# A nanobody against coral replication protein A 14 kDa subunit

How should a binder cover a surface where oily side chains lie beside charged ones? Burying nonpolar groups is usually rewarding, but stripping water from a charge is costly unless it finds a partner. A largely helical site on the replication protein A 14 kDa subunit of stony corals (Scleractinia) poses this problem.

Target sequence: MEAPRVNASMLTQYSGKTVCLVGNVTEISSNGAELKLMACDHKVVKVTLDVPLDEKLQGAVEVIGRVENNCSLSGHRIIPYSNDFDLDAYSQAVSLAADFPEIFGSTQLNGFGH

Starting nanobody: EVQLVESGGRLVRTGGSLRLSCAASGFTSRILVMGWFRQAPGKEREVVAAIVLFLDETTHASFVKGRFTISRDNAKNTVYLQMNSLKPEDTAVYYCAAFARPPPGSRERPIYWGQGTQVTVSS

Predicted starting complex, target first:
């Protein structure tokens, strides 16, 4: 299943849908069932996990999860990224796809599209 | 400024294979996404495949999935489109495109296009 890559400002458009959100982990709850991401567009997103973390995560991670009505994520999968991951380039690429729906929107680009 | 040069388009028979190349030059460090588009006579330009360079993430239009594959070389300035099991419906001018982050002081995201390479698939 491919999930479109989004920034936090896009989450209101994707309620009830599964997305891929990338950001820095800023908080993990004591039981490992919730975390907070600072997304590339500087918004904090709460992520509730299907399976609680039993290890510490730091840095940039990719979360695949369902967008809830309050714009939190119900996370199915978390993939840690390397320390040298360029979050700014990532944010720009996601915004690029969203800014050109006439190129991407009518032809399905699975990582960027509808 | 970025320049894109496509090559490899030619006449092939149905069922044949072809590899297109797109070489990028100029200020290529700002390129985020490269892709292949096509335009048949009387039709609108449509995306065929794209690659997000810093992630090596590819996507393909559903009408070519399984037949066409976008890739790039290790130098990261050239992308390819491998086209297999070609059909007459694939006849079009194929364009390479590069999508870049804005230069400093600008909010416009530049799109660079090549001049196109003709692919013709005969019965």
């Amino acid at each position: 299943m491919e999930a479109p890559r989004v920034n936090a400002s896009m989450l209101t458009q994707y309620s009830g849908k599964t997305v891929c959100l990338v950001g820095n982990v800023t908080e993990i709850s004591s039981n490992g069932a919730e975390l907070k991401l600072m997304a590339c567009d500087h918004k904090v997103v709460k992520v509730t996990l299907d399976v609680p973390l039993d290890e510490k995560l730091q840095g940039a991670v990719e979360v695949i999860g369902r967008v809830e009505n309050n714009c939190s994520l119900s996370g199915h999968r978390i993939i840690p990224y390397s320390n040298d991951f360029d979050l700014d380039a990532y944010s720009q690429a996601v915004s690029l796809a969203a800014d050109f729906p006439e190129i991407f929107g009518s032809t399905q680009l699975n990582g960027f599209g509808h | 400024e970025v320049q894109l040069v496509e090559s490899g388009g030619r006449l092939v028979r149905t069922g044949g294979s072809l590899r297109l190349s797109c070489a990028a030059s100029g200020f290529t460090s700002r390129i985020l996404v490269m892709g292949w588009f096509r335009q048949a006579p009387g039709k609108e330009r449509e995306v065929v495949a794209a690659i997000v360079l810093f992630l090596d993430e590819t996507t393909h239009a559903s009408f070519v999935k399984g037949r066409f594959t976008i890739s790039r070389d290790n130098a990261k300035n050239t992308v390819y489109l491998q086209m297999n099991s070609l059909k007459p419906e694939d006849t079009a001018v194929y364009y390479c495109a590069a999508f870049a982050r804005p230069p400093p002081g600008s909010r416009e995201r530049p799109i660079y296009w090549g001049q196109g390479t003709q692919v013709t698939v005969s019965s």

All structures and binding effects here are computed rather than measured, and may be mistaken. Each mutant is compared with the template, the best design so far. Numbering is sequential along each chain and follows no antibody scheme. Substitutions are always in the nanobody, whose binding loops are CDR1, CDR2 and CDR3.

## The CDR3 arginines

R101→W replaces an arginine that forms salt bridges with target D86 and D88 and lies against A89 and Q92. The calculation disfavors it. No reliable binding arrangement emerges, so the cause is uncertain, but a bulky, rigid indole may fit poorly beside this acidic patch.

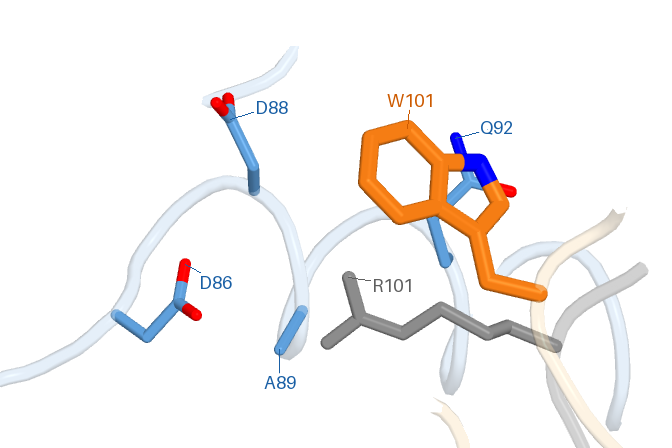
R101→W, with the old side chain gray, the new one orange, and target D86, D88, A89 and Q92 blue. Each close-up shows one of several predicted models, with close polar atoms joined by dashes; the text follows the consensus of the predictions, so the two can differ.

R109→V shortens an arginine that pairs with target D99 and runs along S95, L96 and F100. The calculation is indifferent, and the template stays. Valine keeps the contacts with target L96 and F100, and binder F99 now also reaches the latter. Nonpolar contact may matter more here than the ion pair.

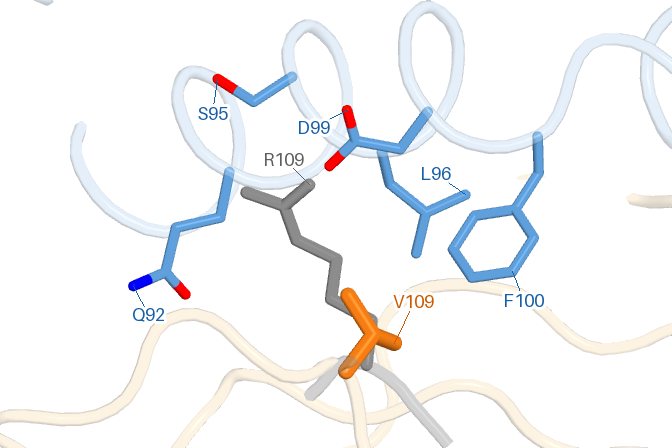
R109→V beside target Q92, S95, L96, D99 and F100.

## Nonpolar side chains at the interface

In CDR2, L55→V trims a leucine resting on target F85 and Y90. This mutant is disfavored. It cannot be placed on the target with confidence; perhaps valine is too short to reach the aromatic surface.

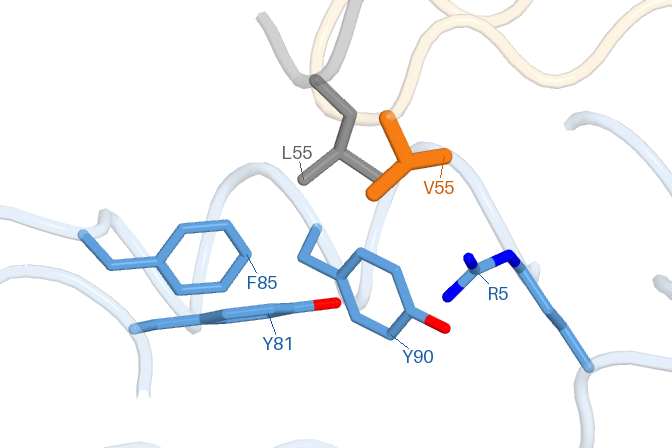
L55→V near target R5, Y81, F85 and Y90.

In CDR1, V33→A trims a valine that touches target L96. The calculation favors it, and it becomes the template. Alanine contacts target F104, as binder A50 and V52 now do. Binder F99 gains target F100, while binder L55 loses target F85. The smaller side chain plausibly lets its neighbors gather around the target's F104 ring.

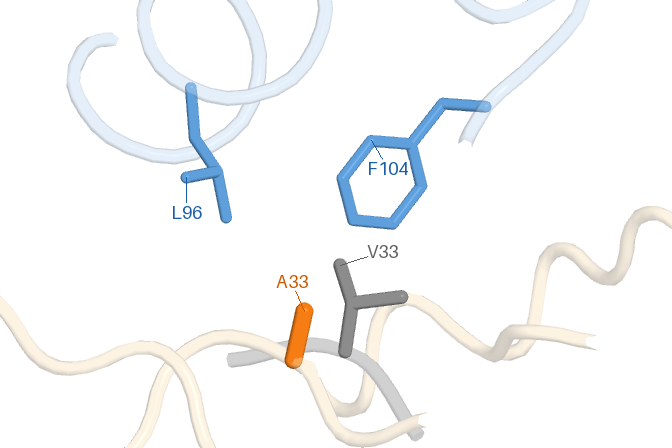
V33→A with target L96 and F104.

One mutant combines A50→V, L55→Q and F99→D. In the template, the alanine meets target F104, the leucine R5 and Y90, and the phenylalanine L96, F100 and I103. The combination is strongly disfavored. It yields no dependable complex. A carboxylate among nonpolar groups is a likely liability, although the three effects cannot be separated.

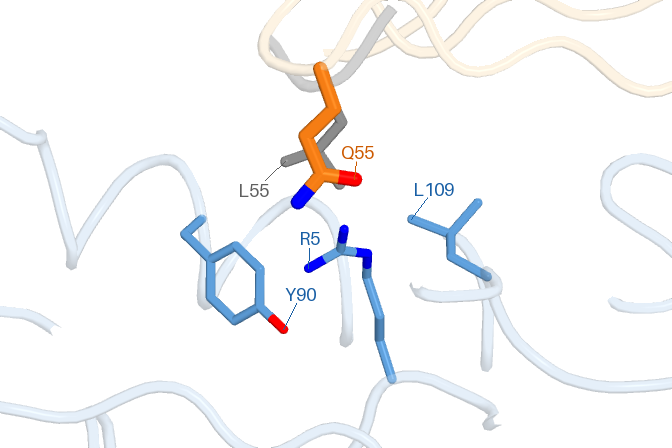
L55→Q, with the mutant laid onto the template's pose, near target R5, Y90 and L109.

## The CDR3 prolines and binder positions 52 and 32

P103→S replaces a CDR3 proline that has no lasting contact with the target. The result is neutral, and proline is retained. Serine finds no steady partner either, which probably explains the tolerance.

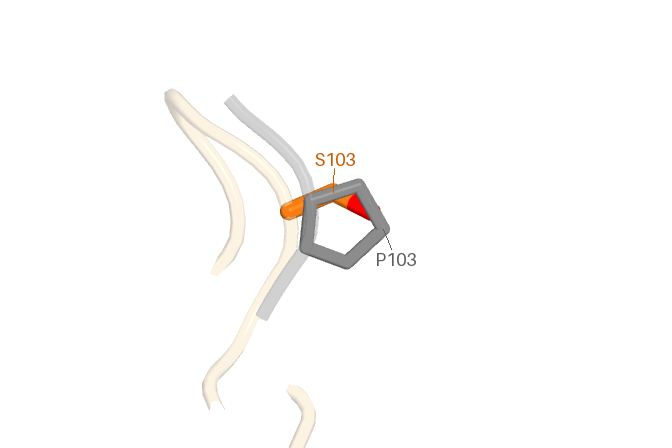
P103→S, with no target residue near enough to draw.

V52→I adds a carbon to a CDR2 side chain touching target F104 and L109. The calculation has no preference, so valine stays. Isoleucine keeps target F104 but loses L109, suggesting that the latter contact is dispensable.

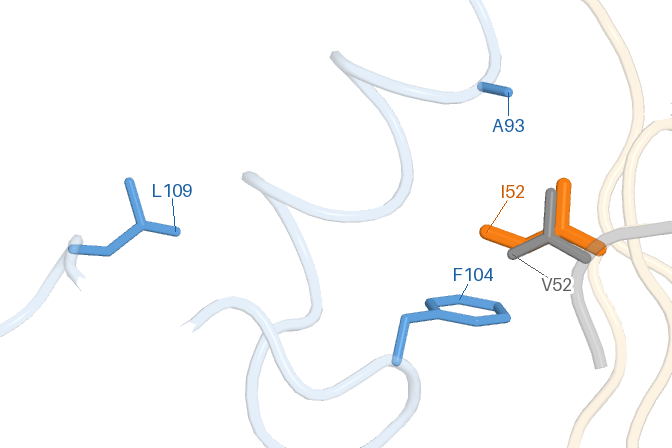
V52→I among target A93, F104 and L109.

P102→Y replaces a proline that only grazes target Q92. The mutant comes out level with the template and is not adopted. The new residue makes a backbone hydrogen bond with target Q92. Binder R109 also bonds to that glutamine but gives up its salt bridge to target D99, so gains and losses may cancel.

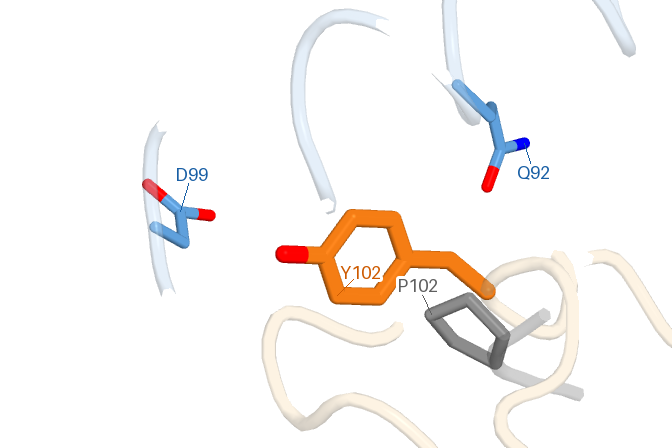
P102→Y with target Q92 and D99.

L32→K puts a charge in CDR1 where leucine leans on target Q92. The calculation strongly disfavors it. There is no trustworthy structure to inspect, but desolvating an ammonium group near target A89, A93 and L96 would probably be costly.

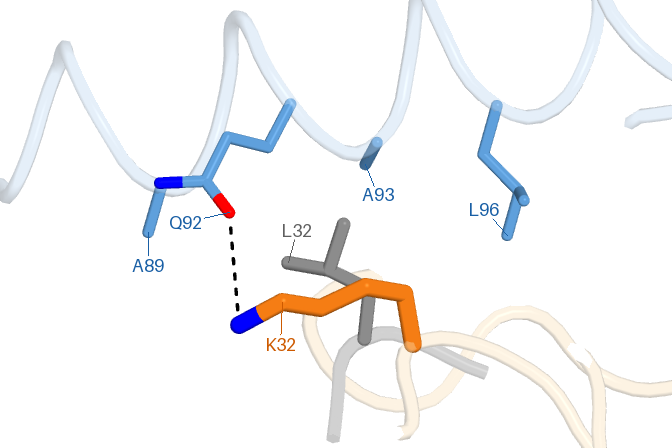
L32→K beside target A89, Q92, A93 and L96.

V52→M exchanges the valine on target F104 and L109 for a longer, flexible chain. It is neither favored nor disfavored, and the template stands. Methionine reaches target A93, L96, A97 and F104. Wider contact brings no evident benefit, possibly because ordering a flexible chain has its own price.

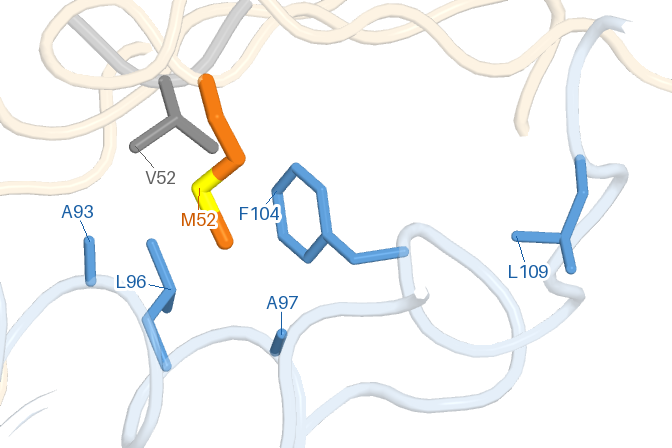
V52→M among target A93, L96, A97, F104 and L109.

L32→F sets an aromatic ring in place of the leucine against target Q92. This substitution is disfavored. The ring contacts target A93 instead, and binder R101 loses its salt bridge to target D88. Shape therefore seems to matter here as well as hydrophobicity.

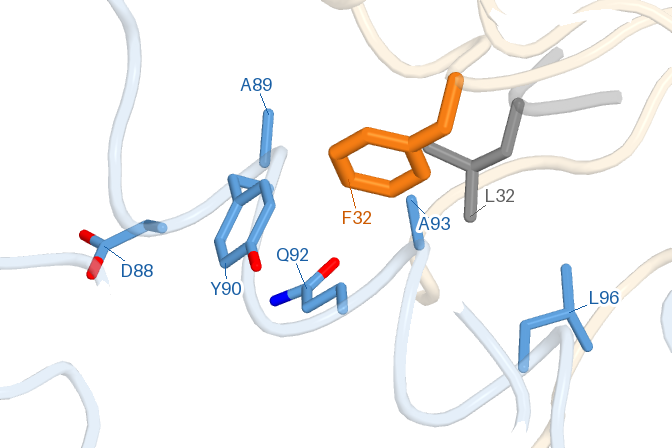
L32→F near target D88, A89, Q92, A93 and L96.

## The contact faces of CDR3 and CDR2

F99→L, R109→Y and I111→L change CDR3 together. All three original residues touch target F100; the phenylalanine also covers L96 and I103, and the arginine meets L96 and pairs with D99. The calculation strongly disfavors the trio. No convincing complex is predicted. Losing the ring at binder position 99 might weaken the nonpolar cluster, but no single substitution can be blamed.

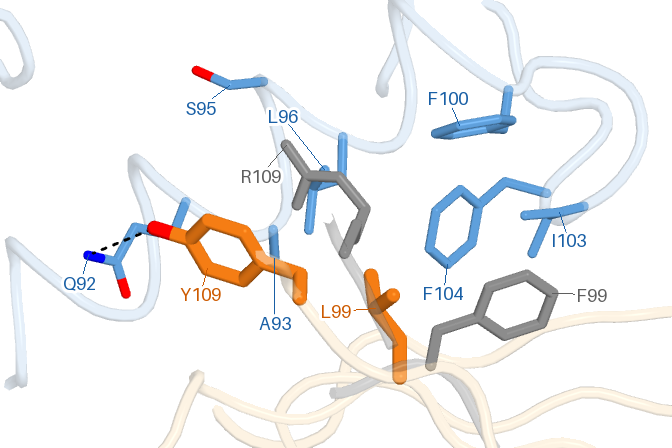
R109→Y and F99→L near target S95, L96, F100, I103 and F104.

F54→K removes a CDR2 ring nestled against target F85, D86, A89 and Y90. The mutant is disfavored. Lysine merely brushes target D86 and A89, while binder V52 loses target L109 and binder R101 loses target A89. A nearby opposite charge apparently cannot replace the ring's packing.

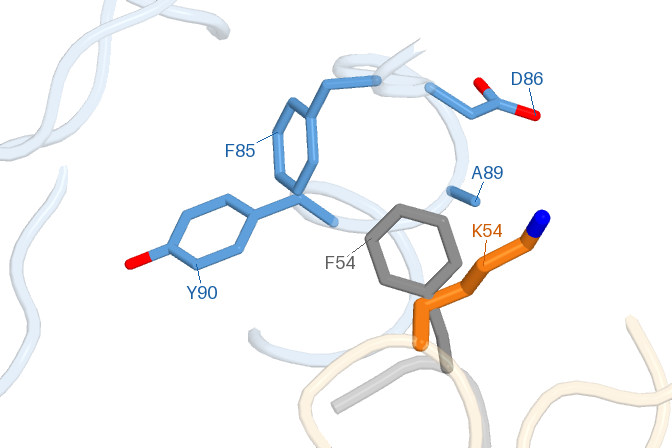
F54→K beside target F85, D86, A89 and Y90.

E57→Q, F99→R and R101→L redistribute charge across both loops. The glutamate pairs with target R5 and hydrogen-bonds to the N110 backbone. The phenylalanine covers target L96, F100 and I103, and the arginine bridges target D86 and D88 while touching A89. This set is disfavored by the calculation.

The nanobody shifts on the site. Its Q57 skims target A97 and F100, and its L101 meets target A89 and Q92. Its R99 lies on target L96 and F104 and bonds to the I103 backbone. Other contacts rearrange, with binder A33 losing target F104 and framework residues F37 and V47 leaving target I103. So much movement prevents assigning a single cause.

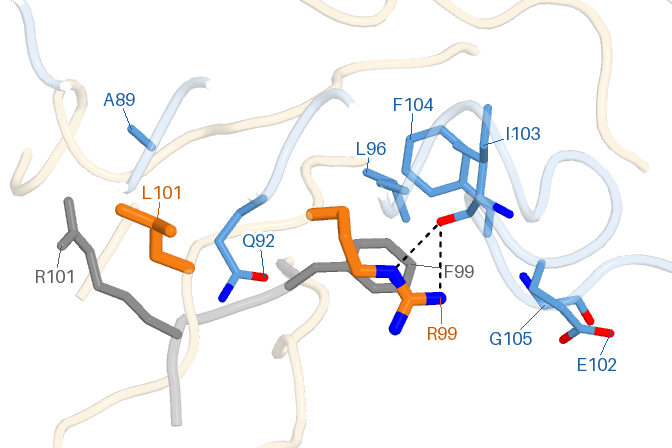
F99→R and R101→L near target A89, Q92, L96, I103 and F104.

V52→Y places a ring where valine meets target F104 and L109. The calculation disfavors it. Tyrosine contacts target A93 and F104; binder L55 regains target F85, but binder F99 loses target F100. Since isoleucine and methionine are tolerated, the ring may be too bulky or rigid.

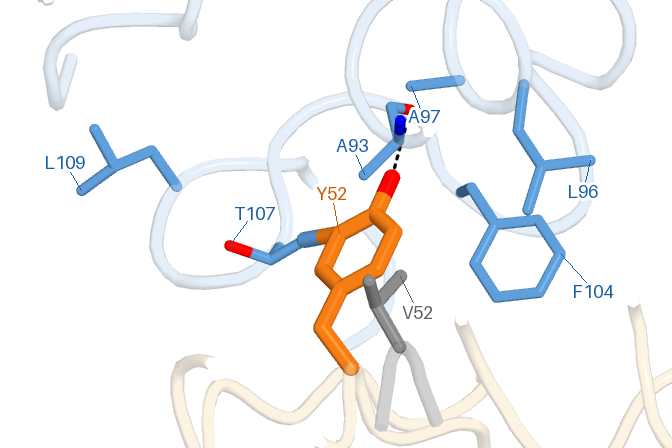
V52→Y among target A93, L96, A97, F104 and L109.

L55→W enlarges the leucine lying against target R5 and Y90. The calculation strongly favors it, making it the new template. Tryptophan keeps both partners and adds target A93 and V94, and binder L32 also reaches target A93. The broad indole probably fills this surface better, outweighing the loss of framework contacts with target I103 and of binder V52's contact with target L109. That reading also fits the poor result with the smaller valine.

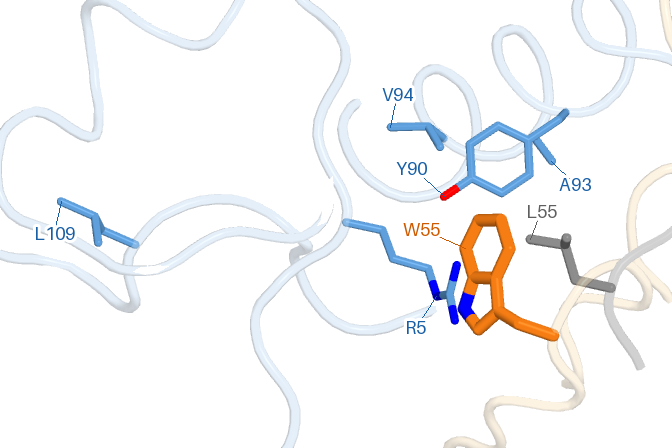
L55→W among target R5, Y90, A93, V94 and L109.

R101→N, P102→M and R109→Y alter CDR3. Beforehand, binder R101 bridges target D86 and D88 and touches A89, binder P102 grazes target Q92, and binder R109 meets target L96 and pairs with D99. The combination is favored and carried forward.

Asparagine only skims target A89 and Q92, while methionine makes a backbone hydrogen bond with Q92. Tyrosine rests on target L96 and F100 and bonds to the L96 backbone. Binder F37 and V47 regain target I103, and binder F54 reaches target A93. Packing and hydrogen bonds seem to more than repay the lost salt bridges, though the credit belongs to the set as a whole.

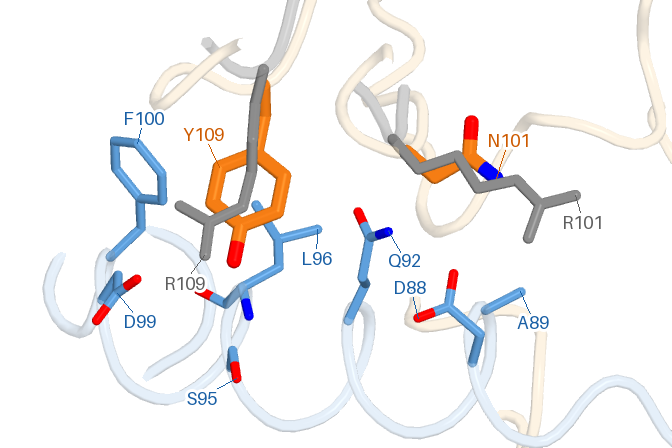
R109→Y and R101→N near target D88, A89, Q92, L96, D99 and F100.

## The whole interface

The best design carries V33→A, L55→W, R101→N, P102→M and R109→Y. The calculation strongly favors it over the start and predicts its interface with confidence.

Final nanobody: EVQLVESGGRLVRTGGSLRLSCAASGFTSRILAMGWFRQAPGKEREVVAAIVLFWDETTHASFVKGRFTISRDNAKNTVYLQMNSLKPEDTAVYYCAAFANMPPGSREYPIYWGQGTQVTVSS

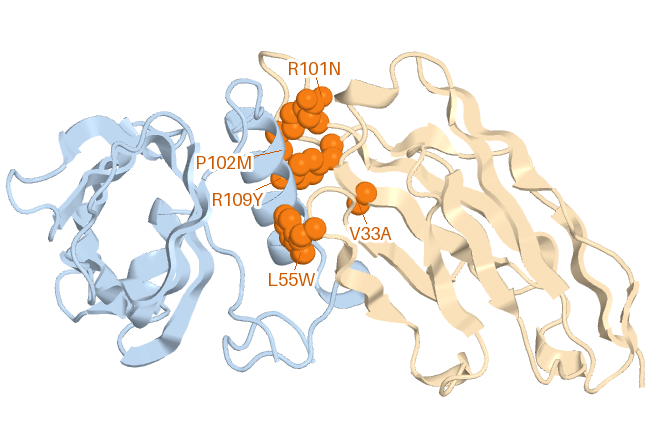
The final complex, with the target pale blue, the nanobody pale orange and the substituted side chains as orange spheres.

The predictions favor a mainly nonpolar binding face. Aromatic residues carry much of it: binder F54 and W55 share target Y90 and A93, while binder F99 covers target L96, I103 and F104. Binder position 32 prefers leucine, lying along the target's helix. Around target F104, the calculation favors a small alanine at binder position 33 and accepts several aliphatic chains at 52. Framework residues F37 and V47 cover target I103.

Salt bridges to the target's aspartates appear optional, since the uncharged binder set N101, M102 and Y109 is favored without them. The predictions argue against lysine at binder positions 32 and 54, bulky rings at 32, 52 and 101, and a shorter side chain at 55. Every combination that replaces binder F99 is also disfavored, so keeping that ring is the cautious choice.